Shaping a minibinder for a Paraburkholderia mechanosensitive ion channel family protein

Target sequence: MINYSSGGTQRIEVEVELAERKDVDAAIGELKKLIADDPRVLSGATLAPVVTVAGYPDDGGATLRIAAWVRTPDVPLAGGDLQAHAQAALEQAGCPVAA

Starting binder sequence: SKARYAKAAAYAMKALINFLTLWLGMEIPPSEEDLERYYRYMKDKLEEIERLVEKAGGESAKIRAYKRRIRSMIRKLRKYYSEEEIEELLSYL

A model of the two together, with the target as the first chain:
């Protein structure tokens, strides 16, 4: 296990539940835009953020996962804010989020 | 609608749970400046949650479960904040 928290950066994961799996491709695009605009999210060849499908629950939706690197003091703030901003961005784009 | 506010409340609570979960999992203690930033984030988020739950007209079982979880996590912050600060945060729940 690599512990990046002692060196100043840390990987965080945020999950969002999409209500309708037909929206997955559009939702991934919106989340990538959100991440690209977040000043706390680090970028680079070894620290690139990713958006993936984590699963397809039986309710017809999809679980999306954002994985990103941030500086250690920003970890709680970025985790909370990415969660909240992802919901808002997906709803605004017409990709409803399950509660 | 009230359902819209309930959904928004649940998501604000999920954001705060993510914040607290990540913080409580960190190995390095925060600086004084970080503690001030974290307190302000929690207070702002709790104020938002209080308003949304009020507009929703009631609490679902999900909202009540989230409140219990958030209270539990805030109480673990007594090593960083005074009893008065902890009680202020809890007062929103």
């Amino acid at each position: 296990m690599i512990n990046y928290s002692s060196g100043g950066t840390q990987r965080i994961e945020v999950e969002v539940e999409l209500a309708e799996r037909k929206d997955v491709d559009a939702a991934i695009g919106e989340l990538k835009k959100l991440i690209a605009d977040d000043p706390r999210v680090l970028s680079g060849a070894t620290l690139a953020p990713v958006v993936t499908v984590a699963g397809y629950p039986d309710d017809g939706g999809a679980t999306l996962r954002i994985a990103a690197w941030v500086r250690t003091p920003d970890v709680p703030l970025a985790g909370g804010d990415l969660q909240a901003h992802a919901q808002a961005a997906l709803e605004q784009a017409g990709c409803p989020v399950a509660a | 609608s009230k359902a819209r506010y309930a959904k928004a409340a649940a998501y604000a609570m999920k954001a705060l749970i993510n914040f607290l979960t990540l913080w409580l999992g960190m190995e390095i203690p925060p600086s004084e400046e970080d503690l001030e930033r974290y307190y302000r984030y929690m207070k702002d988020k709790l104020e938002e949650i209080e308003r949304l739950v009020e507009k929703a007209g009631g609490e679902s079982a999900k909202i009540r479960a989230y409140k219990r979880r958030i209270r539990s996590m805030i109480r673990k912050l007594r090593k960083y904040y005074s009893e008065e600060e902890i009680e202020e945060l809890l007062s929103y729940l």

The target is a mechanosensitive ion channel family protein from Paraburkholderia, or possibly one domain of it. The site follows a helical stretch from target Thr72 to Glu91 and includes the tail, Val97 to Ala99. The 93-residue binder meets it with three helices and a loop. All structures and outcomes here are computed predictions, untested by experiment. Each step modifies the incumbent, the best design so far.

Step 1. Is glycine in place of Leu22, with arginine in place of Tyr66, an upgrade over the starting design?

Prediction: Yes, it's an upgrade, and both substitutions carry forward. In the binder's first helix, Gly22 gives up most of leucine's packing against target Val75 and Gly79, while the backbones of binder Gly25 and Glu27 gain hydrogen bonds to target Gln10. Removing bulk may let this segment settle closer. In the third helix, Arg66 bonds to the backbone of target Ala99, whereas tyrosine had no lasting contact.

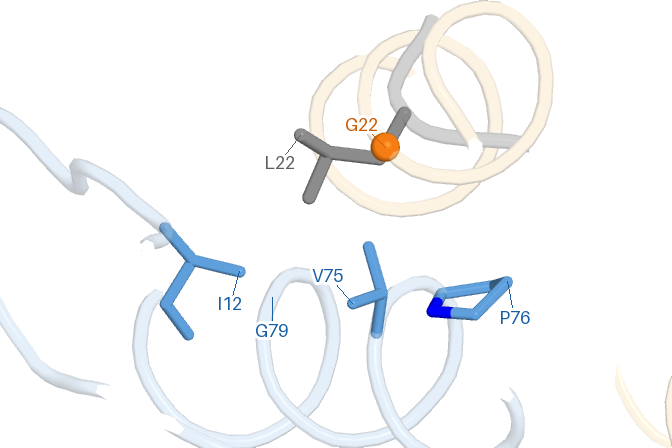
Glycine in place of Leu22 near target Val75 and Gly79, with the old side chain gray, the new residue orange and the target blue. Each close-up shows one of several predicted models, with close polar atoms joined by dashes; some don't hold up in repeat predictions, and the text doesn't count them.

Step 2. Does the variant with methionine in place of Lys7 and leucine in place of Ala15 bind more tightly than the incumbent?

Prediction: No, far less tightly. No reliable placement emerges for the binder. Its Lys7 had formed a salt bridge with target Glu91, and its Ala15 had nestled against target Gln83 and Ala84, so lost charge pairing and crowding are both plausible causes.

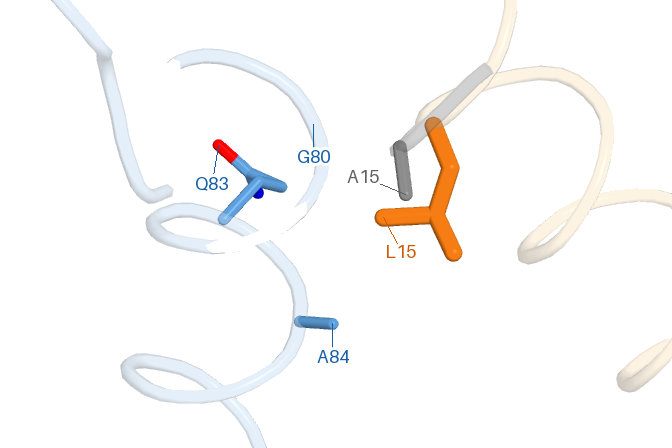
Leucine in place of Ala15, near target Gly80, Gln83 and Ala84.

Step 3. Would methionine in place of Ala10, aspartate in place of Glu27 and methionine in place of Tyr41 strengthen the grip?

Prediction: No, they weaken it greatly. Binder Met10 gains packing against target Ala99, and Met41 still meets target Leu77. However, the shorter Asp27 in the binder's loop loses its backbone bond to target Gln10, and binder Arg37 loses its links to target Pro73 and Asp74.

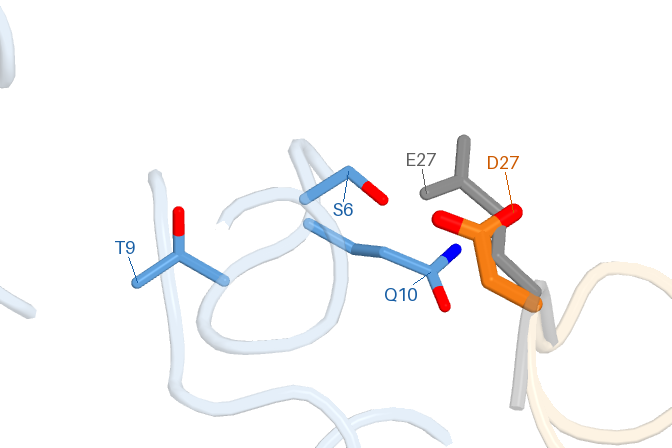
Aspartate in place of Glu27, near target Thr9 and Gln10.

Step 4. Are valine in place of Ala10, asparagine in place of Phe19 and leucine in place of Tyr38 an upgrade?

Prediction: No, they're a large downgrade, and the binding arrangement is uncertain. Binder Phe19 and Tyr38 had together covered target Pro76 and Leu77, a nonpolar patch that polar asparagine probably suits poorly.

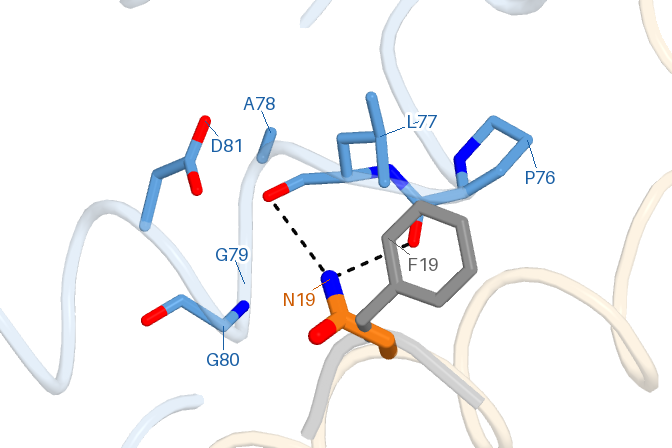
Asparagine in place of Phe19, near target Pro76 and Leu77.

Step 5. Is binding tighter with leucine in place of Phe19, glutamine in place of Gly25 and phenylalanine in place of Lys62?

Prediction: No, it is looser. Binder positions 25 and 62 keep their contacts, but Leu19 reaches only target Pro76, letting go of Leu77. That loss may outweigh new hydrogen bonds from binder Tyr41 to target Asp81.

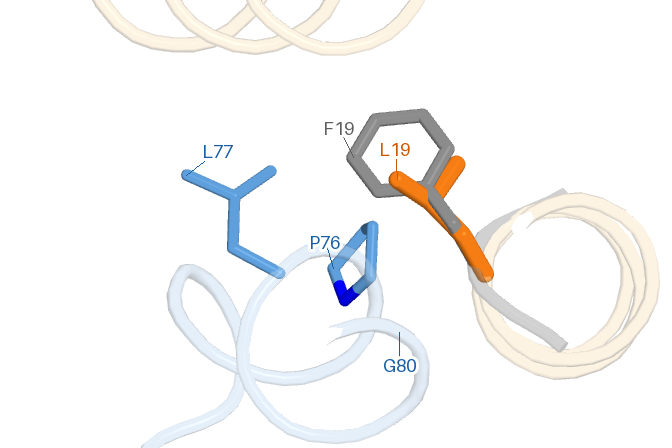
Leucine in place of Phe19, near target Pro76, Leu77 and Gly80.

Step 6. Would phenylalanine in place of Ala15, methionine in place of Phe19 and glutamine in place of Gly25 strengthen the grip?

Prediction: No, they weaken it sharply. Binder Met19 and Gln25 preserve the old contacts, but Phe15 trades target Gln83 and Ala84 for Gly80 and Asp81, suggesting that the ring fits alanine's space poorly. Binder Glu27 also stops resting against target Gln10.

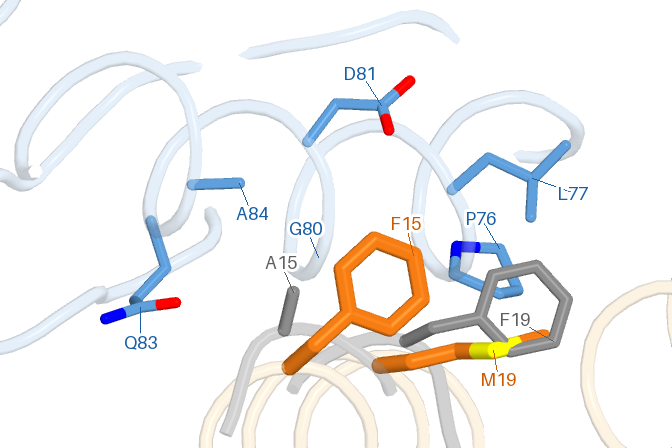
Phenylalanine in place of Ala15 and methionine in place of Phe19, near target Pro76, Gly80 and Asp81.

Step 7. Are tyrosine in place of Ala15, isoleucine in place of Gly22 and asparagine in place of Met26 an upgrade?

Prediction: No, they're a large downgrade. Binder Tyr15 adds a hydrogen bond to target Gln87, and Ile22 adds packing around target Val75. Binder Asn26 swaps methionine's nonpolar contacts for a bond to target Gln10, while the binder's backbone bonds to that residue and its salt bridge to target Glu91 disappear. The added bulk may shift the binder.

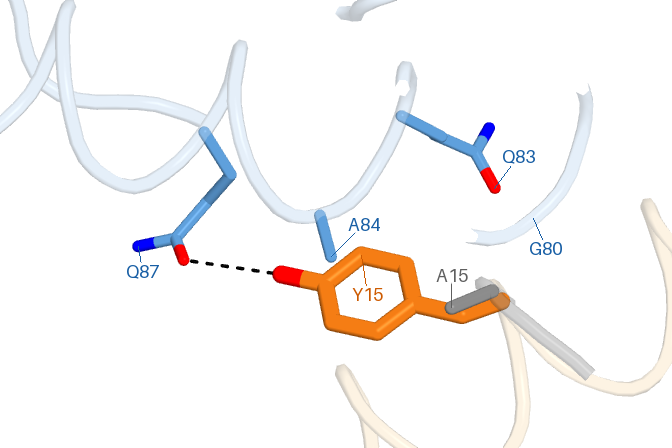
Tyrosine in place of Ala15, near target Gln83, Ala84 and Gln87.

Step 8. Does the variant with methionine in place of Lys14, aspartate in place of Asn18 and arginine in place of Glu27 bind more tightly?

Prediction: No, about as tightly, so the incumbent stays. Binder Met14 and Asp18 still engage target Gln83. Binder Arg27 keeps the bond to target Gln10 despite its reversed charge, probably because that bond uses the binder's backbone.

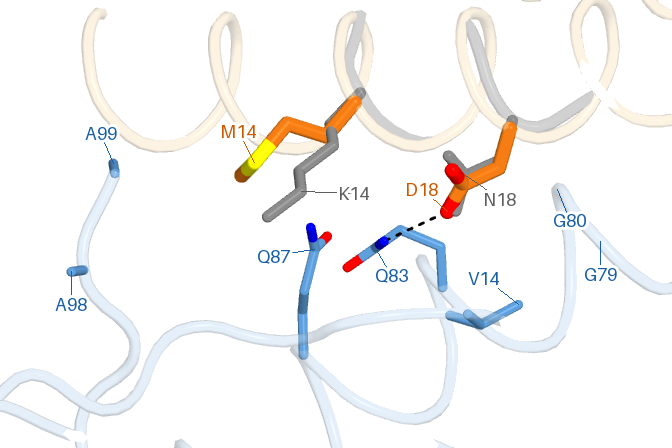
Aspartate in place of Asn18 and methionine in place of Lys14, near target Val14 and Gln83.

Step 9. Would leucine in place of Phe19, isoleucine in place of Asp34 and tyrosine in place of Arg37 strengthen the grip?

Prediction: No, they weaken it greatly, leaving no dependable model of the complex. From the binder's second helix, Arg37 had bonded to the backbone of target Pro73 and paired with target Asp74. Neutral tyrosine cannot replace that salt bridge, which may contribute.

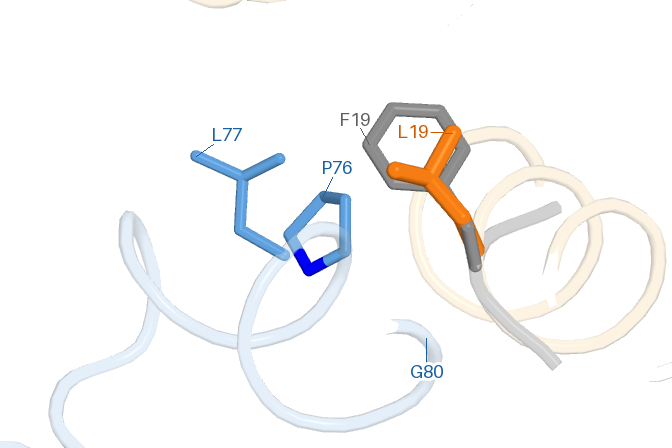
Leucine in place of Phe19, beside target Pro76 and Leu77.

Step 10. Is glycine in place of Tyr38, with tyrosine in place of Arg66, an upgrade?

Prediction: No, it's a large downgrade. Both positions disengage, giving up packing against target Pro76 and hydrogen bonds to the target backbone at Pro73 and Ala99. Binder Arg37 also loses its polar links, perhaps because the neighboring glycine loosens their helix.

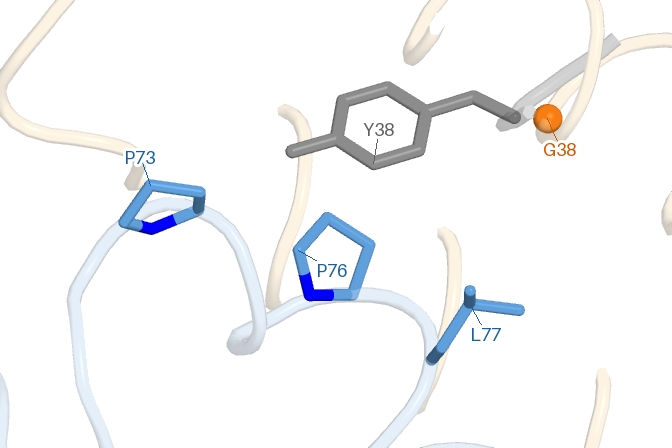
Glycine in place of Tyr38, near target Pro73, Pro76 and Leu77.

Step 11. Is binding tighter with glutamine in place of Lys14, leucine in place of Glu27 and alanine in place of Arg66?

Prediction: No, it is far looser. Binder Gln14 and Leu27 retain the old contacts, but target Ala99 loses both the arginine's hydrogen bond and packing from binder Tyr11. A poorer hold on the target's tail is a likely explanation.

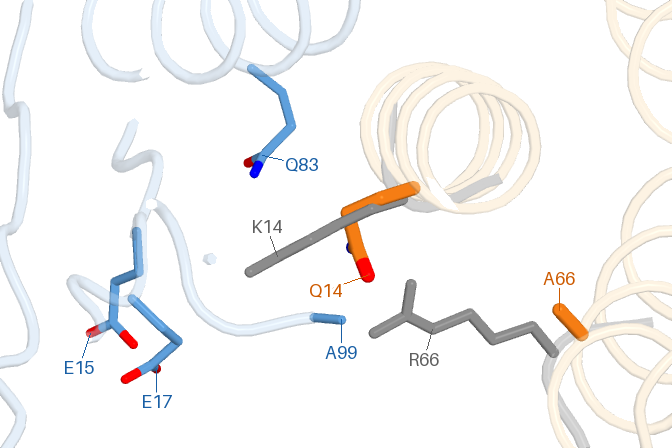
Glutamine in place of Lys14 and alanine in place of Arg66, near target Gln83 and Ala99.

Step 12. Would asparagine in place of Arg37, methionine in place of Tyr38 and methionine in place of Lys62 strengthen the grip?

Prediction: No, they weaken it severely. Binder Met38 still covers target Pro76 but lacks tyrosine's hydroxyl, and Asn37 seems too short to reach the target. Their positions lose the polar links to target Pro73 and Asp74, while binder Met62 only grazes target Ala99.

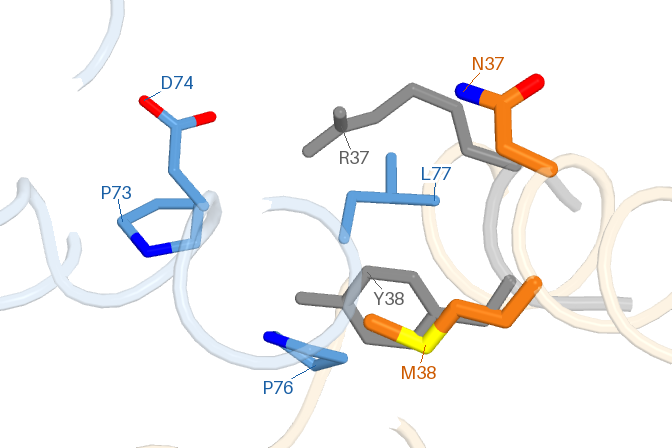
Methionine in place of Tyr38 and asparagine in place of Arg37, near target Pro73, Asp74 and Pro76.

Step 13. Is valine in place of Ala10, with methionine in place of Ala15, an upgrade?

Prediction: No, it's a large downgrade. Binder Val10 finds no lasting partner, and Met15 keeps target Ala84 but loses Gln83. Binder Arg66 also releases target Ala99, so the larger side chains may disturb how the helices sit.

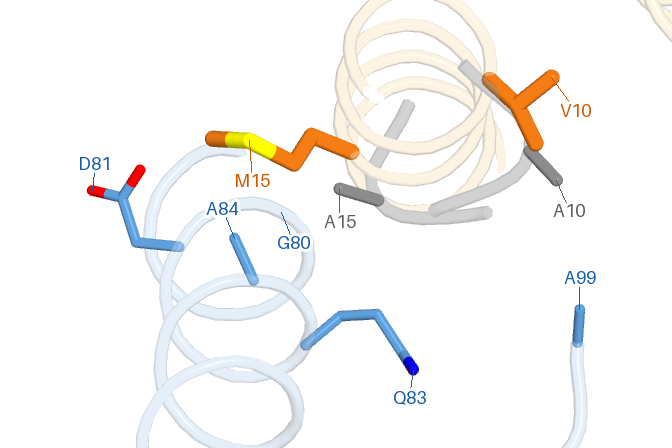
Methionine in place of Ala15 and valine in place of Ala10, near target Gln83, Ala84 and Ala99.

Step 14. Does the variant with asparagine in place of Lys7, isoleucine in place of Tyr11 and tyrosine in place of Phe19 bind more tightly?

Prediction: No, less tightly. Binder Tyr19 packs as phenylalanine did, which points toward the other substitutions. Uncharged Asn7 forfeits the salt bridge to target Glu91, and the smaller Ile11 loses touch with target Glu91 and Val97.

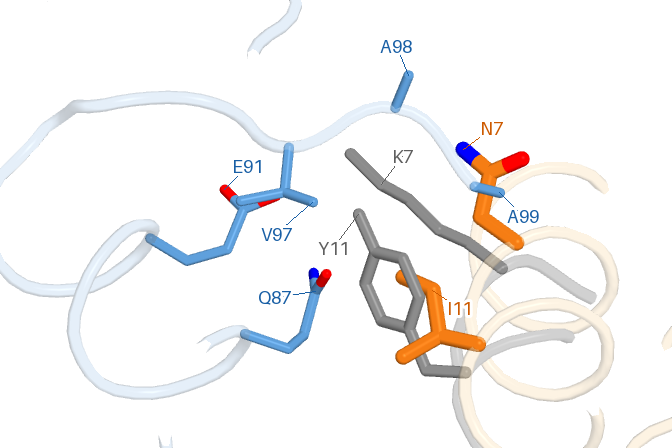
Isoleucine in place of Tyr11 and asparagine in place of Lys7, near target Glu91 and Val97.

Step 15. Would aspartate in place of Arg37 and isoleucine in place of Tyr41 strengthen the grip?

Prediction: No, they weaken it. Binder Asp37 loses all of arginine's contacts and may be repelled by target Asp74. Binder Ile41 only brushes target Leu77, where the tyrosine had rested.

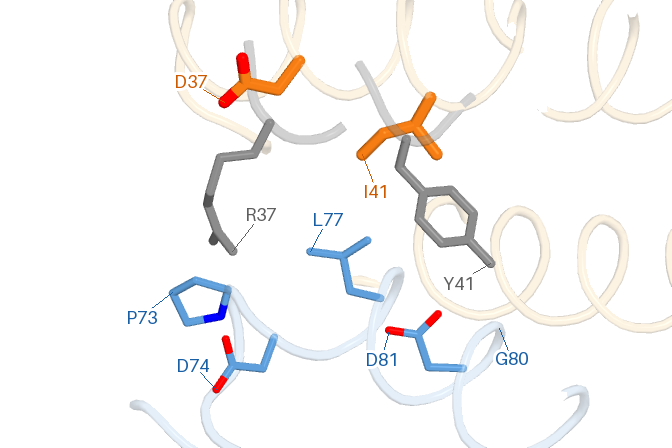
Aspartate in place of Arg37 and isoleucine in place of Tyr41, near target Asp74 and Leu77.

Step 16. Are glutamate in place of Asp34, phenylalanine in place of Tyr38 and phenylalanine in place of Arg66 an upgrade?

Prediction: No, they're a downgrade. Binder Glu34 and Phe38 add packing against target Pro73 and Leu77, respectively. However, binder positions 37, 38 and 66 all lose hydrogen bonds to the target backbone, and the extra packing apparently does not compensate.

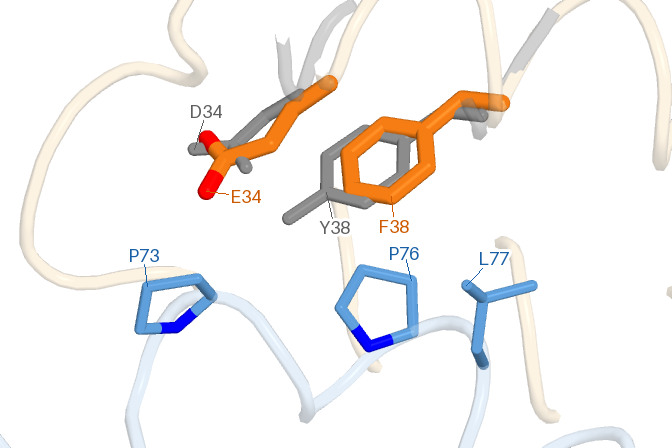
Phenylalanine in place of Tyr38 and glutamate in place of Asp34, near target Pro73, Pro76 and Leu77.

Step 17. Is binding tighter with alanine in place of Asn18 and threonine in place of Ile28?

Prediction: No, it is about as tight, and the incumbent stays. Binder Ala18 touches target Gln83 without asparagine's hydrogen bond, and Thr28 in the loop largely withdraws from target Thr72. Neither lost interaction seems essential.

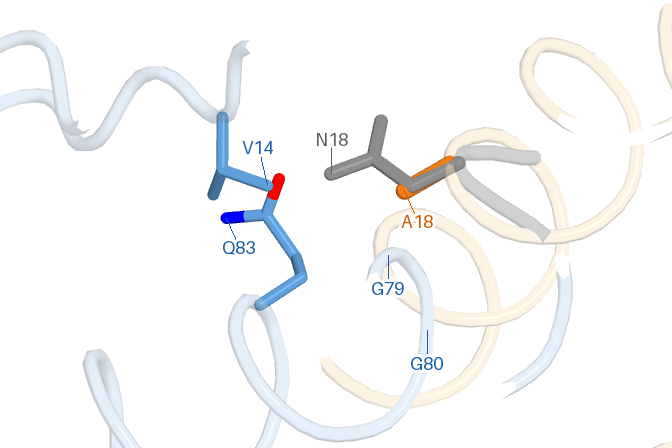
Alanine in place of Asn18, near target Val14, Gly79 and Gln83.

Step 18. Would phenylalanine in place of Tyr11, glutamine in place of Asn18 and phenylalanine in place of Trp23 strengthen the grip?

Prediction: Yes, they strengthen binding, and all three carry forward. Binder Phe11 gives up hydrogen bonds to target Glu91 and Val97 but lies against both, and its backbone bonds to target Gln87. The longer binder Gln18 moves its hydrogen bond from target Gln83 to the strand backbone at Glu13, adding packing against target Val14 and Gly79. Binder Phe23 still covers target Pro76. The gain may come from position 11, position 18 or the combination.

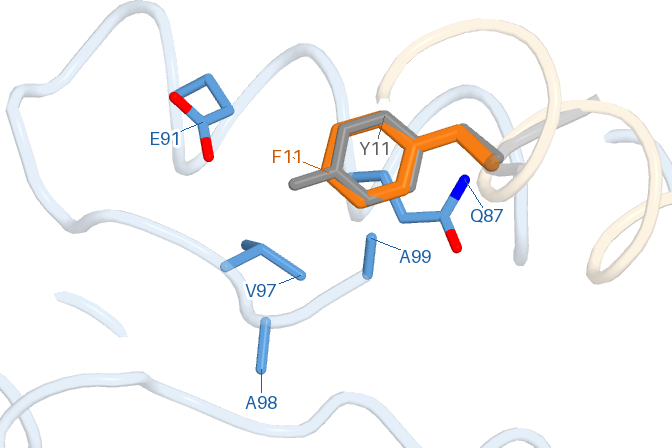
Phenylalanine in place of Tyr11, near target Gln87, Glu91, Val97 and Ala99.

Step 19. Is leucine in place of Gln18, with leucine in place of Asp34, an upgrade over the new incumbent?

Prediction: No, it's a downgrade. Binder Leu18 keeps glutamine's packing, but its side chain cannot hydrogen-bond to target Glu13. The binder's backbone bonds to target Gln10 and Gln87 also vanish, and these losses probably outweigh the new packing of binder Leu34 against target Pro73.

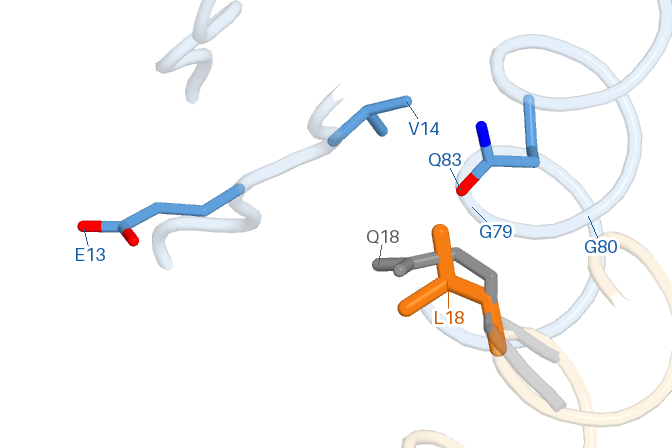
Leucine in place of Gln18, near target Glu13, Val14 and Gln83.

The best design is that of step 18, predicted to bind far better than the start. It carries Phe11, Gln18, Gly22, Phe23 and Arg66.

Final binder sequence: SKARYAKAAAFAMKALIQFLTGFLGMEIPPSEEDLERYYRYMKDKLEEIERLVEKAGGESAKIRARKRRIRSMIRKLRKYYSEEEIEELLSYL

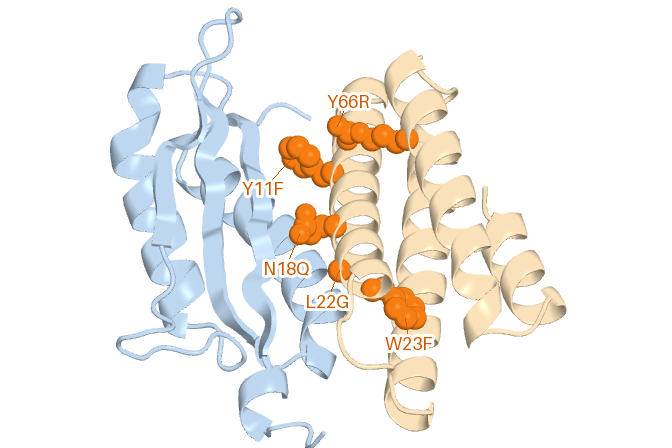
The final complex, with the target pale blue, the binder pale orange and side chains that differ from the start as orange spheres.

Because every step combines substitutions, the preferences of individual positions are inferences. The predictions favor aromatic side chains at binder positions 19, 23, 38 and 41 around target Pro76 and Leu77, and another at position 11 beside the target's tail. They also favor polar anchors around this packing: binder Arg37 and Tyr38 at target Pro73 and Asp74, binder Lys7 at target Glu91, binder Arg66 at target Ala99, and binder Gln18 at target Glu13.

Small residues are favored at binder positions 15 and 22, where alanine fits against the target helix and glycine may help the binder's backbone reach target Gln10. Binder positions 14 and 28 appear more forgiving. The predictions argue against enlarging binder Ala15, replacing the interface rings with smaller side chains, or trading the polar anchors for extra nonpolar contact.